# Editing a nanobody against a Cro/CI family regulator

The target is a Cro/CI family transcriptional regulator from Pseudomonadota.

Target sequence: MEKLLKFLNGLAKVERALFCGACGTSERYLRKAISIQQRLGADLCINIERESKQAVRCEDLRPDVDWAYIRRTDCP

Starting nanobody, numbered sequentially along the chain: EVQLLESGGGLVQPGGSLRLSCAASGRDFYGATMAWFRQAPGKERELVSEIDYRGTTNYADSVKGRFTISRDNSKNTLYLQMNSLKPEDTAVYYCNARWTFGRASVDYWGQGTLVTVSS

Co-folded model of the target and the binder:
Amino acid sequence: MEKLLKFLNGLAKVERALFCGACGTSERYLRKAISIQQRLGADLCINIERESKQAVRCEDLRPDVDWAYIRRTDCP
Amino acid sequence: EVQLLESGGGLVQPGGSLRLSCAASGRDFYGATMAWFRQAPGKERELVSEIDYRGTTNYADSVKGRFTISRDNSKNTLYLQMNSLKPEDTAVYYCNARWTFGRASVDYWGQGTLVTVSS
Repeated sequence: MEKLLKFLNGLAKVERALFCGACGTSERYLRKAISIQQRLGADLCINIERESKQAVRCEDLRPDVDWAYIRRTDCP
Repeated sequence: EVQLLESGGGLVQPGGSLRLSCAASGRDFYGATMAWFRQAPGKERELVSEIDYRGTTNYADSVKGRFTISRDNSKNTLYLQMNSLKPEDTAVYYCNARWTFGRASVDYWGQGTLVTVSS
């Protein structure tokens, strides 16, 4: 969650609004979740990784999930 | 508060070289696609080169093999090494940073630096 806080603080105001919108959330929600160390849902973790251009990864947000297993799925 | 400041322009003879720099401030530019555009007098602004966050580069056909784009994320600085300069490279060169979030994007532009290639 520290990486997410650093990433958010590095964005300009308009960029934060667009980032959070693209993730399907709000800046208020993310800052609250960081403050209370709330677990983010898997879909939100994936959106954050995608929209941050991997500056924040799912492993940074939910280290309790075996993302390495999920990423190793063979592609057709 | 985001600022892009170009430097390194000037007068150079044909066949010469210049290195342009773009100092970026106001935020971390890691996730942006950085680019150089140019606009010659009486012409539309055109893409010269771009480099994305992964380091993938793209060049206009007119500059391939002569120009090299690079970025230093630790210094928040974009570079354009221009070799074998021709009179047709004379233009104002602009630094651009683009962030894309979903289908929306935000662009930032520098004020430009003049490159003149003339005998």

However plausible they look, all the structures and binding effects described here are computed, not measured.

1. What do Tyr30Arg in CDR1 and Tyr53Trp in CDR2 do to the starting nanobody? Together they are predicted to strengthen binding, and this variant becomes the current lead. Tyr30 rested against target Ala55, whereas Arg30 finds no lasting partner. Trp53 keeps the tyrosine's contact with target Lys53 and extends it to Gln54. The larger ring plausibly covers more of this target loop, though neither edit is tested alone.

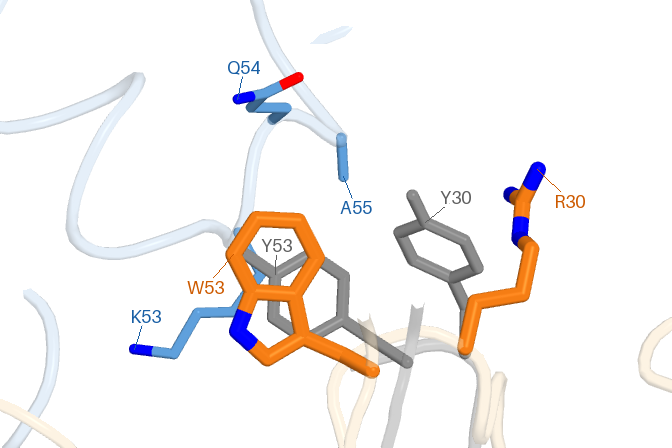
Tyr53Trp and Tyr30Arg near target Lys53, Gln54 and Ala55, with old side chains in gray, new ones in orange and target residues in blue. These views use one predicted model apiece and draw its polar contacts as dashes; the text follows the consensus of the predictions, so the two can differ.

2. How does the current lead respond to Arg27Gln in CDR1 with Trp53Glu? The variant comes out behind in the prediction. Gln27 trades a salt bridge to target Glu15 for hydrogen bonds to Glu15 and the Ala12 backbone, also touching Leu11. Glu53 still meets target Lys53 but loses Gln54. Binder Asp28 gains a backbone hydrogen bond with target Gly10, and binder Trp99 reaches target Phe7 and Leu11, yet these additions apparently fail to offset the losses.

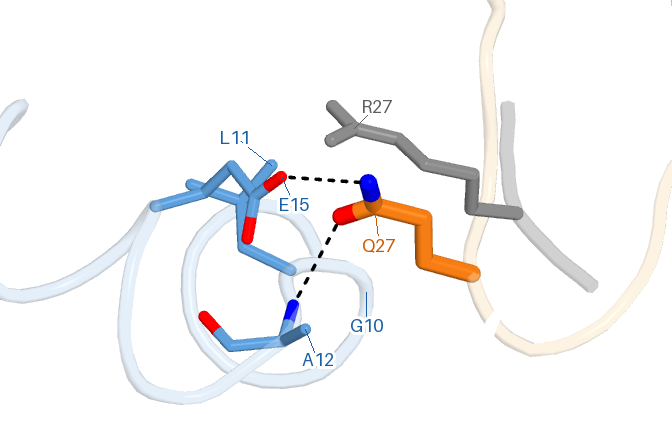
Arg27Gln beside target Gly10, Leu11, Ala12 and Glu15.

3. What follows from Gly102Asp in CDR3? It is predicted to weaken binding greatly. Gly102 makes a backbone hydrogen bond to target Glu51, and with aspartate the nanobody can no longer be placed reliably. A new side chain may crowd this close approach, and its negative charge may be repelled by Glu51.

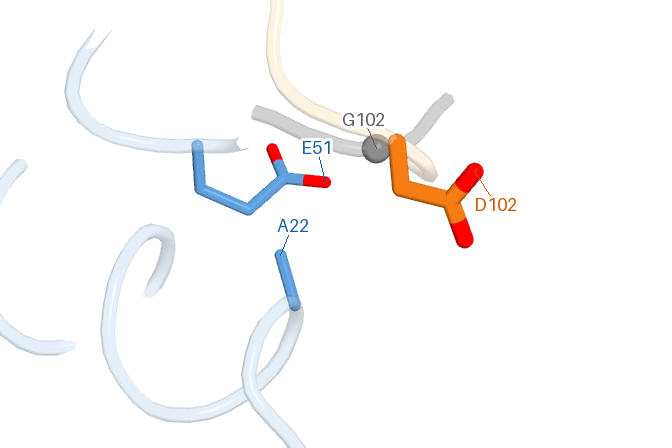
Gly102Asp with target Ala22 and Glu51.

4. How does Trp53Tyr fare alongside Phe101Arg in CDR3? The predicted effect is strongly negative. Trp53 lay against target Lys53 and Gln54, and Phe101 against Glu15, Leu18 and Phe19 on a target helix, but the variant has no dependable binding arrangement. Charged, flexible arginine is probably a poor substitute for a ring on that partly hydrophobic surface, although the smaller residue at binder position 53 may contribute.

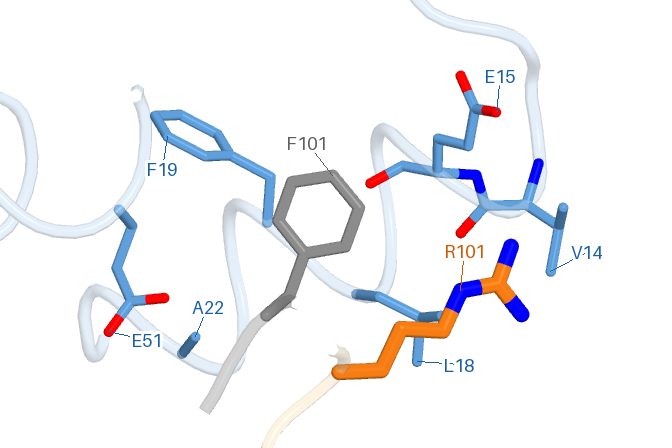
Phe101Arg near target Glu15, Leu18 and Phe19, with the variant laid onto the earlier design's pose.

5. What happens with Trp53Asp alone? This edit is predicted to be deleterious. The tryptophan's packing against target Lys53 and Gln54 gives way to an uncertain placement of the nanobody. Aspartate could in principle pair with lysine, so the result suggests that a broad surface matters more here than an opposite charge.

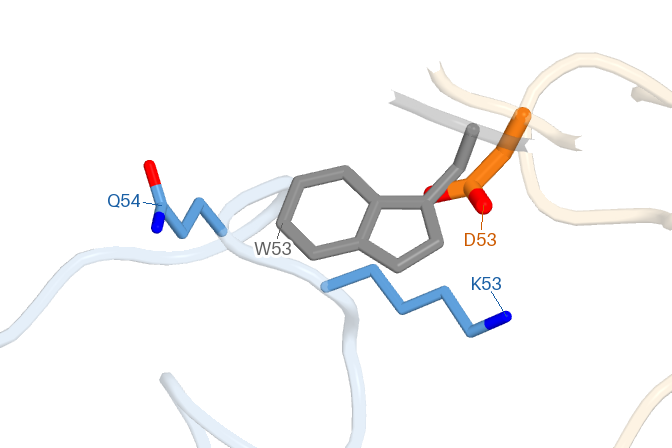
Trp53Asp beside target Lys53 and Gln54.

6. Where does Trp53Tyr with Arg103Gly in CDR3 leave the design? It falls behind the current lead in the prediction. Tyr53 touches target Lys53 but misses Gln54, which tryptophan reached. Binder position 103 has no consistent target contact as either residue. The smaller ring is the visible explanation, though glycine could also loosen CDR3.

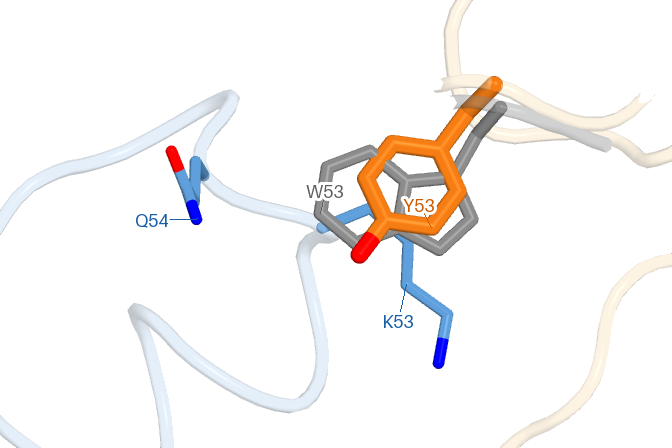
Trp53Tyr next to target Lys53 and Gln54.

7. What comes of pairing Phe101Arg with Tyr108Leu in CDR3? The pair is predicted to weaken binding sharply, and no convincing complex emerges. Phe101 covered target Glu15, Leu18 and Phe19, while Tyr108 packed against Glu15 and hydrogen-bonded to it. Leucine cannot supply that bond. Both variants carrying Arg101 do very poorly, which casts suspicion on it without isolating it.

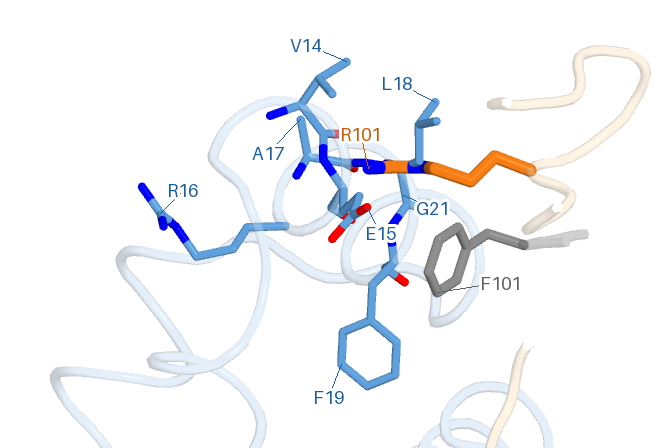
Phe101Arg near target Glu15, Leu18 and Phe19, shown with the variant superimposed on the earlier design's pose.

8. What is the effect of Phe101Tyr? It is predicted to be beneficial, and the variant becomes the current lead. The ring still sits against target Glu15, Leu18 and Phe19, and the added hydroxyl forms a hydrogen bond to Glu15. Tyrosine seems suited to this mixed surface, offering a ring to the hydrophobic residues and a donor to the acid.

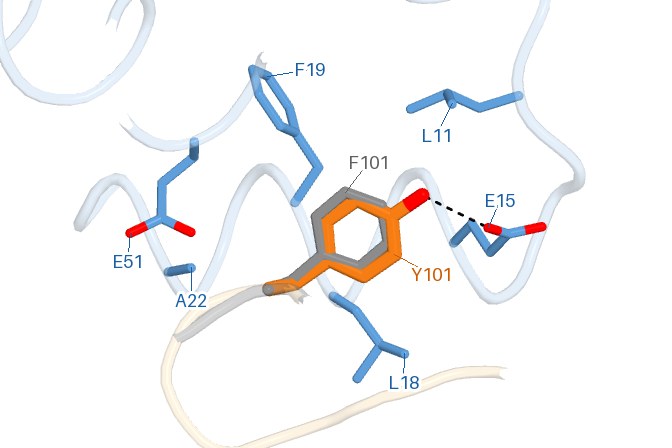
Phe101Tyr among target Glu15, Leu18 and Phe19.

9. How do Tyr101Phe and Ala104Ser, both in CDR3, compare with the current lead? Their predicted effect is negative. Phe101 retains the ring contacts but gives up the hydrogen bond to target Glu15. Ser104 touches target Leu18 just as alanine did. Losing the tyrosine hydroxyl is a likely cause, given the previous variant, and serine's own share is unknown.

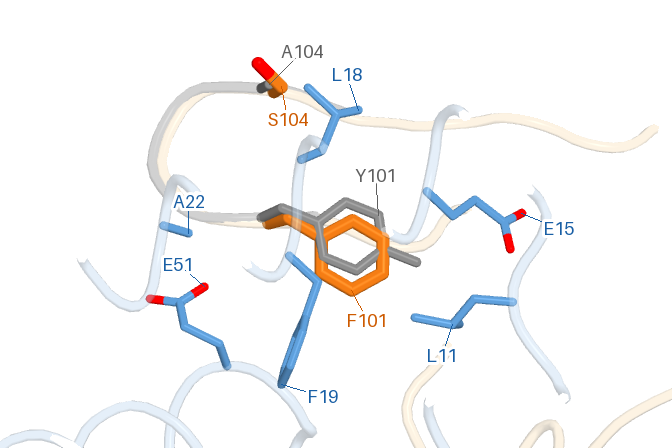
Tyr101Phe and Ala104Ser with target Glu15, Leu18 and Phe19.

10. What results from Arg27His together with Val106Phe in CDR3? The variant comes out far behind in the prediction. His27 packs against target Glu15 and hydrogen-bonds to it, but the salt bridge is gone. Phe106 keeps the valine's contact with Glu15 and adds target Val14. Lost charge pairing or awkward bulk could be responsible, but the contacts do not explain so large a drop.

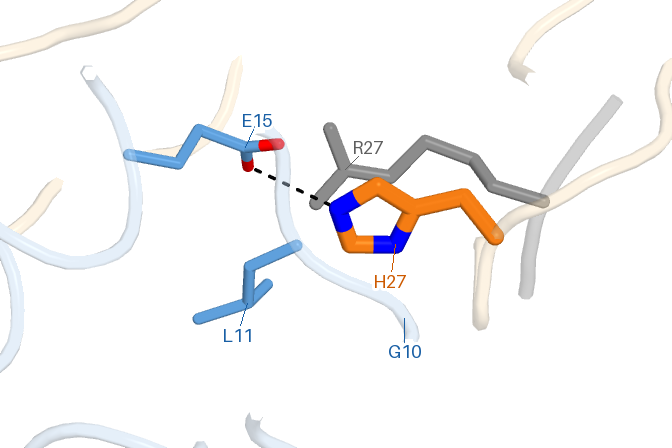
Arg27His beside target Gly10, Leu11 and Glu15.

11. What do Tyr101His and Gly102Asn do in combination? They are predicted to be highly deleterious. Tyr101 engaged target Glu15, Leu18 and Phe19, and Gly102 bonded through its backbone to target Glu51; the edited nanobody has no trustworthy placement. Histidine offers less hydrophobic surface, and asparagine, like aspartate earlier, may not fit where glycine does. Either edit could be at fault.

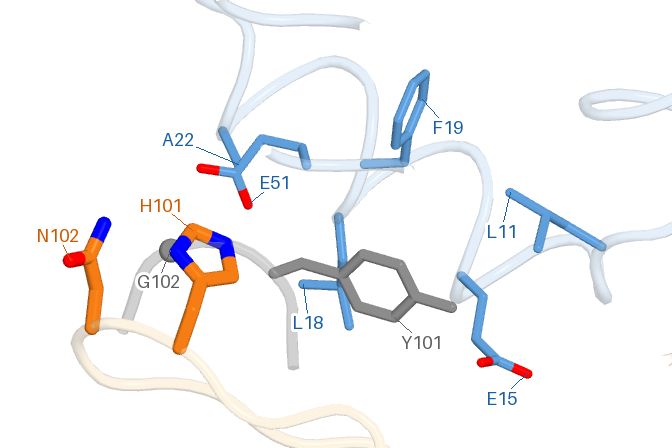
Tyr101His and Gly102Asn near target Glu15, Leu18, Phe19 and Glu51, with the variant overlaid on the earlier design's pose.

12. How does the design take Trp53Gln with Tyr101Leu? The predicted effect is large and negative, and the binding geometry becomes uncertain. The edits remove the ring lying against target Lys53 and Gln54 and the ring covering target Glu15, Leu18 and Phe19. Leucine is hydrophobic but lacks tyrosine's flat face and hydroxyl. Both losses may matter.

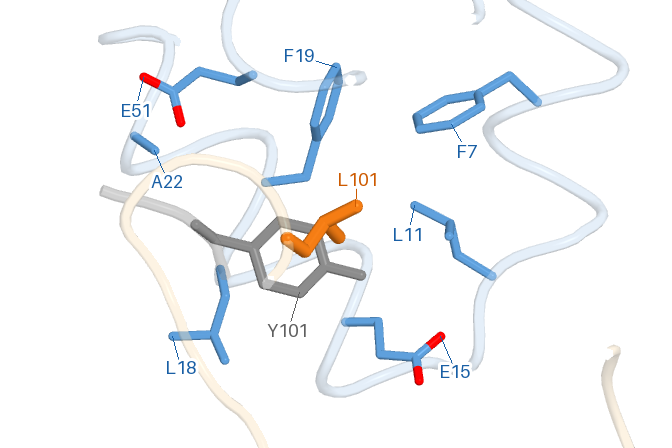
Tyr101Leu with target Glu15, Leu18 and Phe19.

13. What about Arg27Thr with Tyr108Arg? The pair is predicted to be roughly neutral, so the current lead stays. Thr27 leaves target Glu15 to touch Ala12 and hydrogen-bond to its backbone, while Arg108 replaces the tyrosine's hydrogen bond to Glu15 with a salt bridge. Binder Tyr101 loses its hydrogen bond to Glu15 but reaches target Glu51. Binder Asp28 gains a backbone bond with target Gly10, and binder Trp99 packs against Glu15. Moving the salt bridge to another loop may help these changes balance.

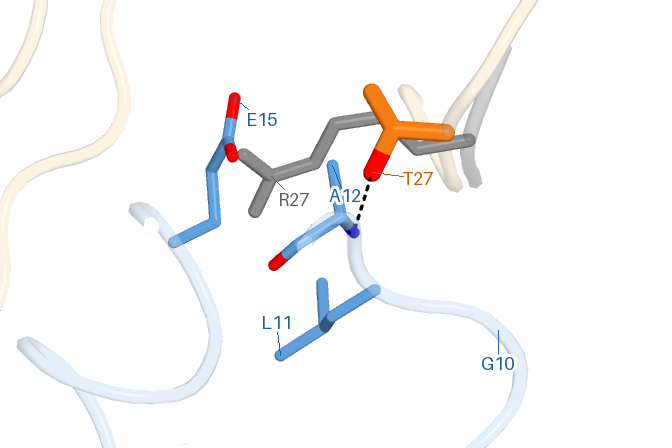
Arg27Thr near target Ala12 and Glu15, with the old binder laid onto the new pose.

14. What does Trp99Phe in CDR3 change? It is predicted to strengthen binding, making this variant the current lead. Trp99 only grazed target Glu15, whereas Phe99 settles against it, and binder Tyr108 gains packing there too. The compact ring may fit better among the side chains gathered around this glutamate.

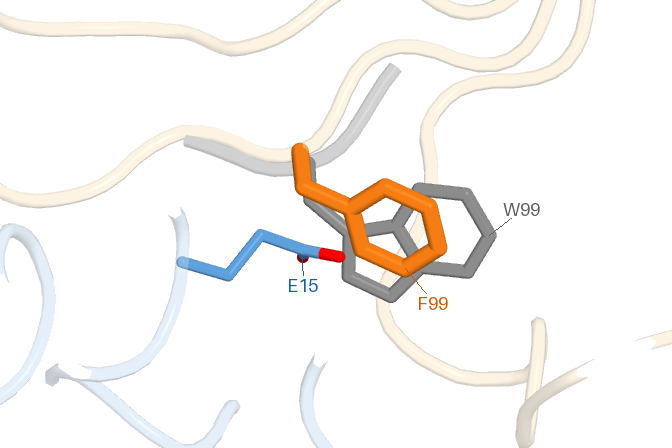
Trp99Phe beside target Glu15.

15. How do Asp28Lys in CDR1 and Ala104His play out? The variant comes out ahead in the prediction and becomes the current lead. Neither Asp28 nor Lys28 holds a steady target contact, and His104 rests on target Leu18 as alanine did. Elsewhere, binder Arg30 gains hydrogen bonds to the backbone of target Ser52 and Lys53. The benefit may therefore be indirect, and it cannot be assigned to either edit.

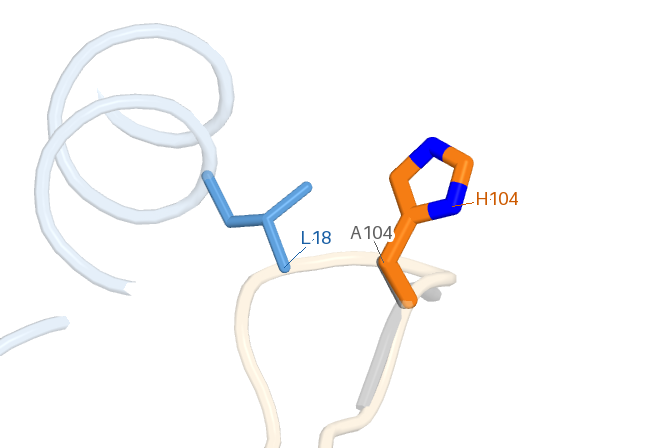
Ala104His next to target Leu18.

16. What is the outcome of Phe99Tyr? It is predicted to weaken binding. Phe99 packed against target Glu15, but Tyr99 scarcely reaches it. Binder Arg27 also loses packing against Glu15, and binder Arg30 loses its hydrogen bond to the target Ser52 backbone. As with tryptophan, a side chain larger than phenylalanine seems to fit less well here.

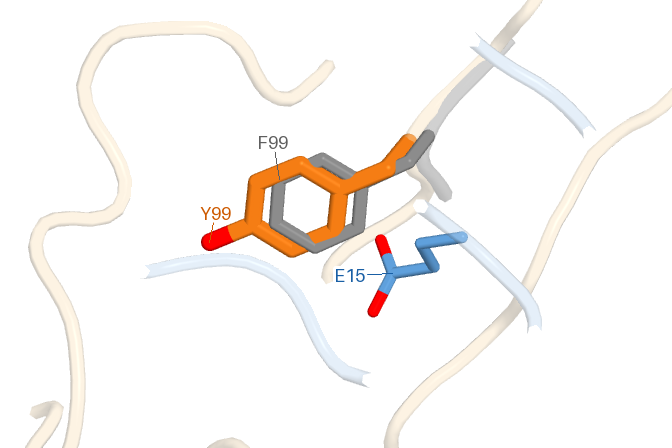
Phe99Tyr beside target Glu15.

The best design overall is variant 15, which carries Asp28Lys, Tyr30Arg, Tyr53Trp, Trp99Phe, Phe101Tyr and Ala104His. It comes out far ahead of the starting nanobody in the prediction, with a confidently modelled interface.

Final sequence: EVQLLESGGGLVQPGGSLRLSCAASGRKFRGATMAWFRQAPGKERELVSEIDWRGTTNYADSVKGRFTISRDNSKNTLYLQMNSLKPEDTAVYYCNARFTYGRHSVDYWGQGTLVTVSS

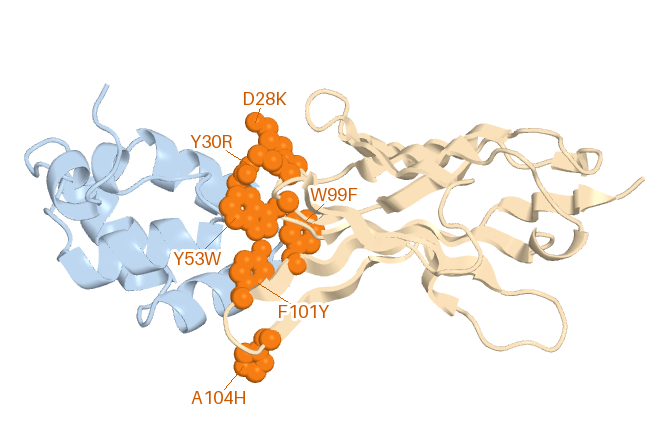
The whole final complex, with the target in pale blue, the binder in pale orange and side chains that differ from the start as orange spheres.

The predictions favor a binder that surrounds target Glu15 and covers neighbouring Leu18 and Phe19. Tyrosine at binder position 101 serves this surface with both ring and hydroxyl, while phenylalanine is preferred at 99. Binder Arg27 supplies a salt bridge to Glu15, Tyr108 a hydrogen bond and Val106 packing, and His104 lies against Leu18. An arginine at 108 may be able to stand in for the one at 27.

Along target Glu51 to Ala55, the predictions favor a broad tryptophan at binder position 53 against Lys53 and Gln54. Binder Gly102 and Thr100 make backbone hydrogen bonds to target Glu51 and Lys53 respectively, and in the final design binder Arg30 bonds to the target's backbone and touches Ala55.

The clearest things to avoid, on these predictions, are aspartate at binder positions 53 or 102 and rings larger than phenylalanine at 99. Arginine, histidine or leucine at 101 and asparagine at 102 also look unfavorable, though each is seen only alongside another edit.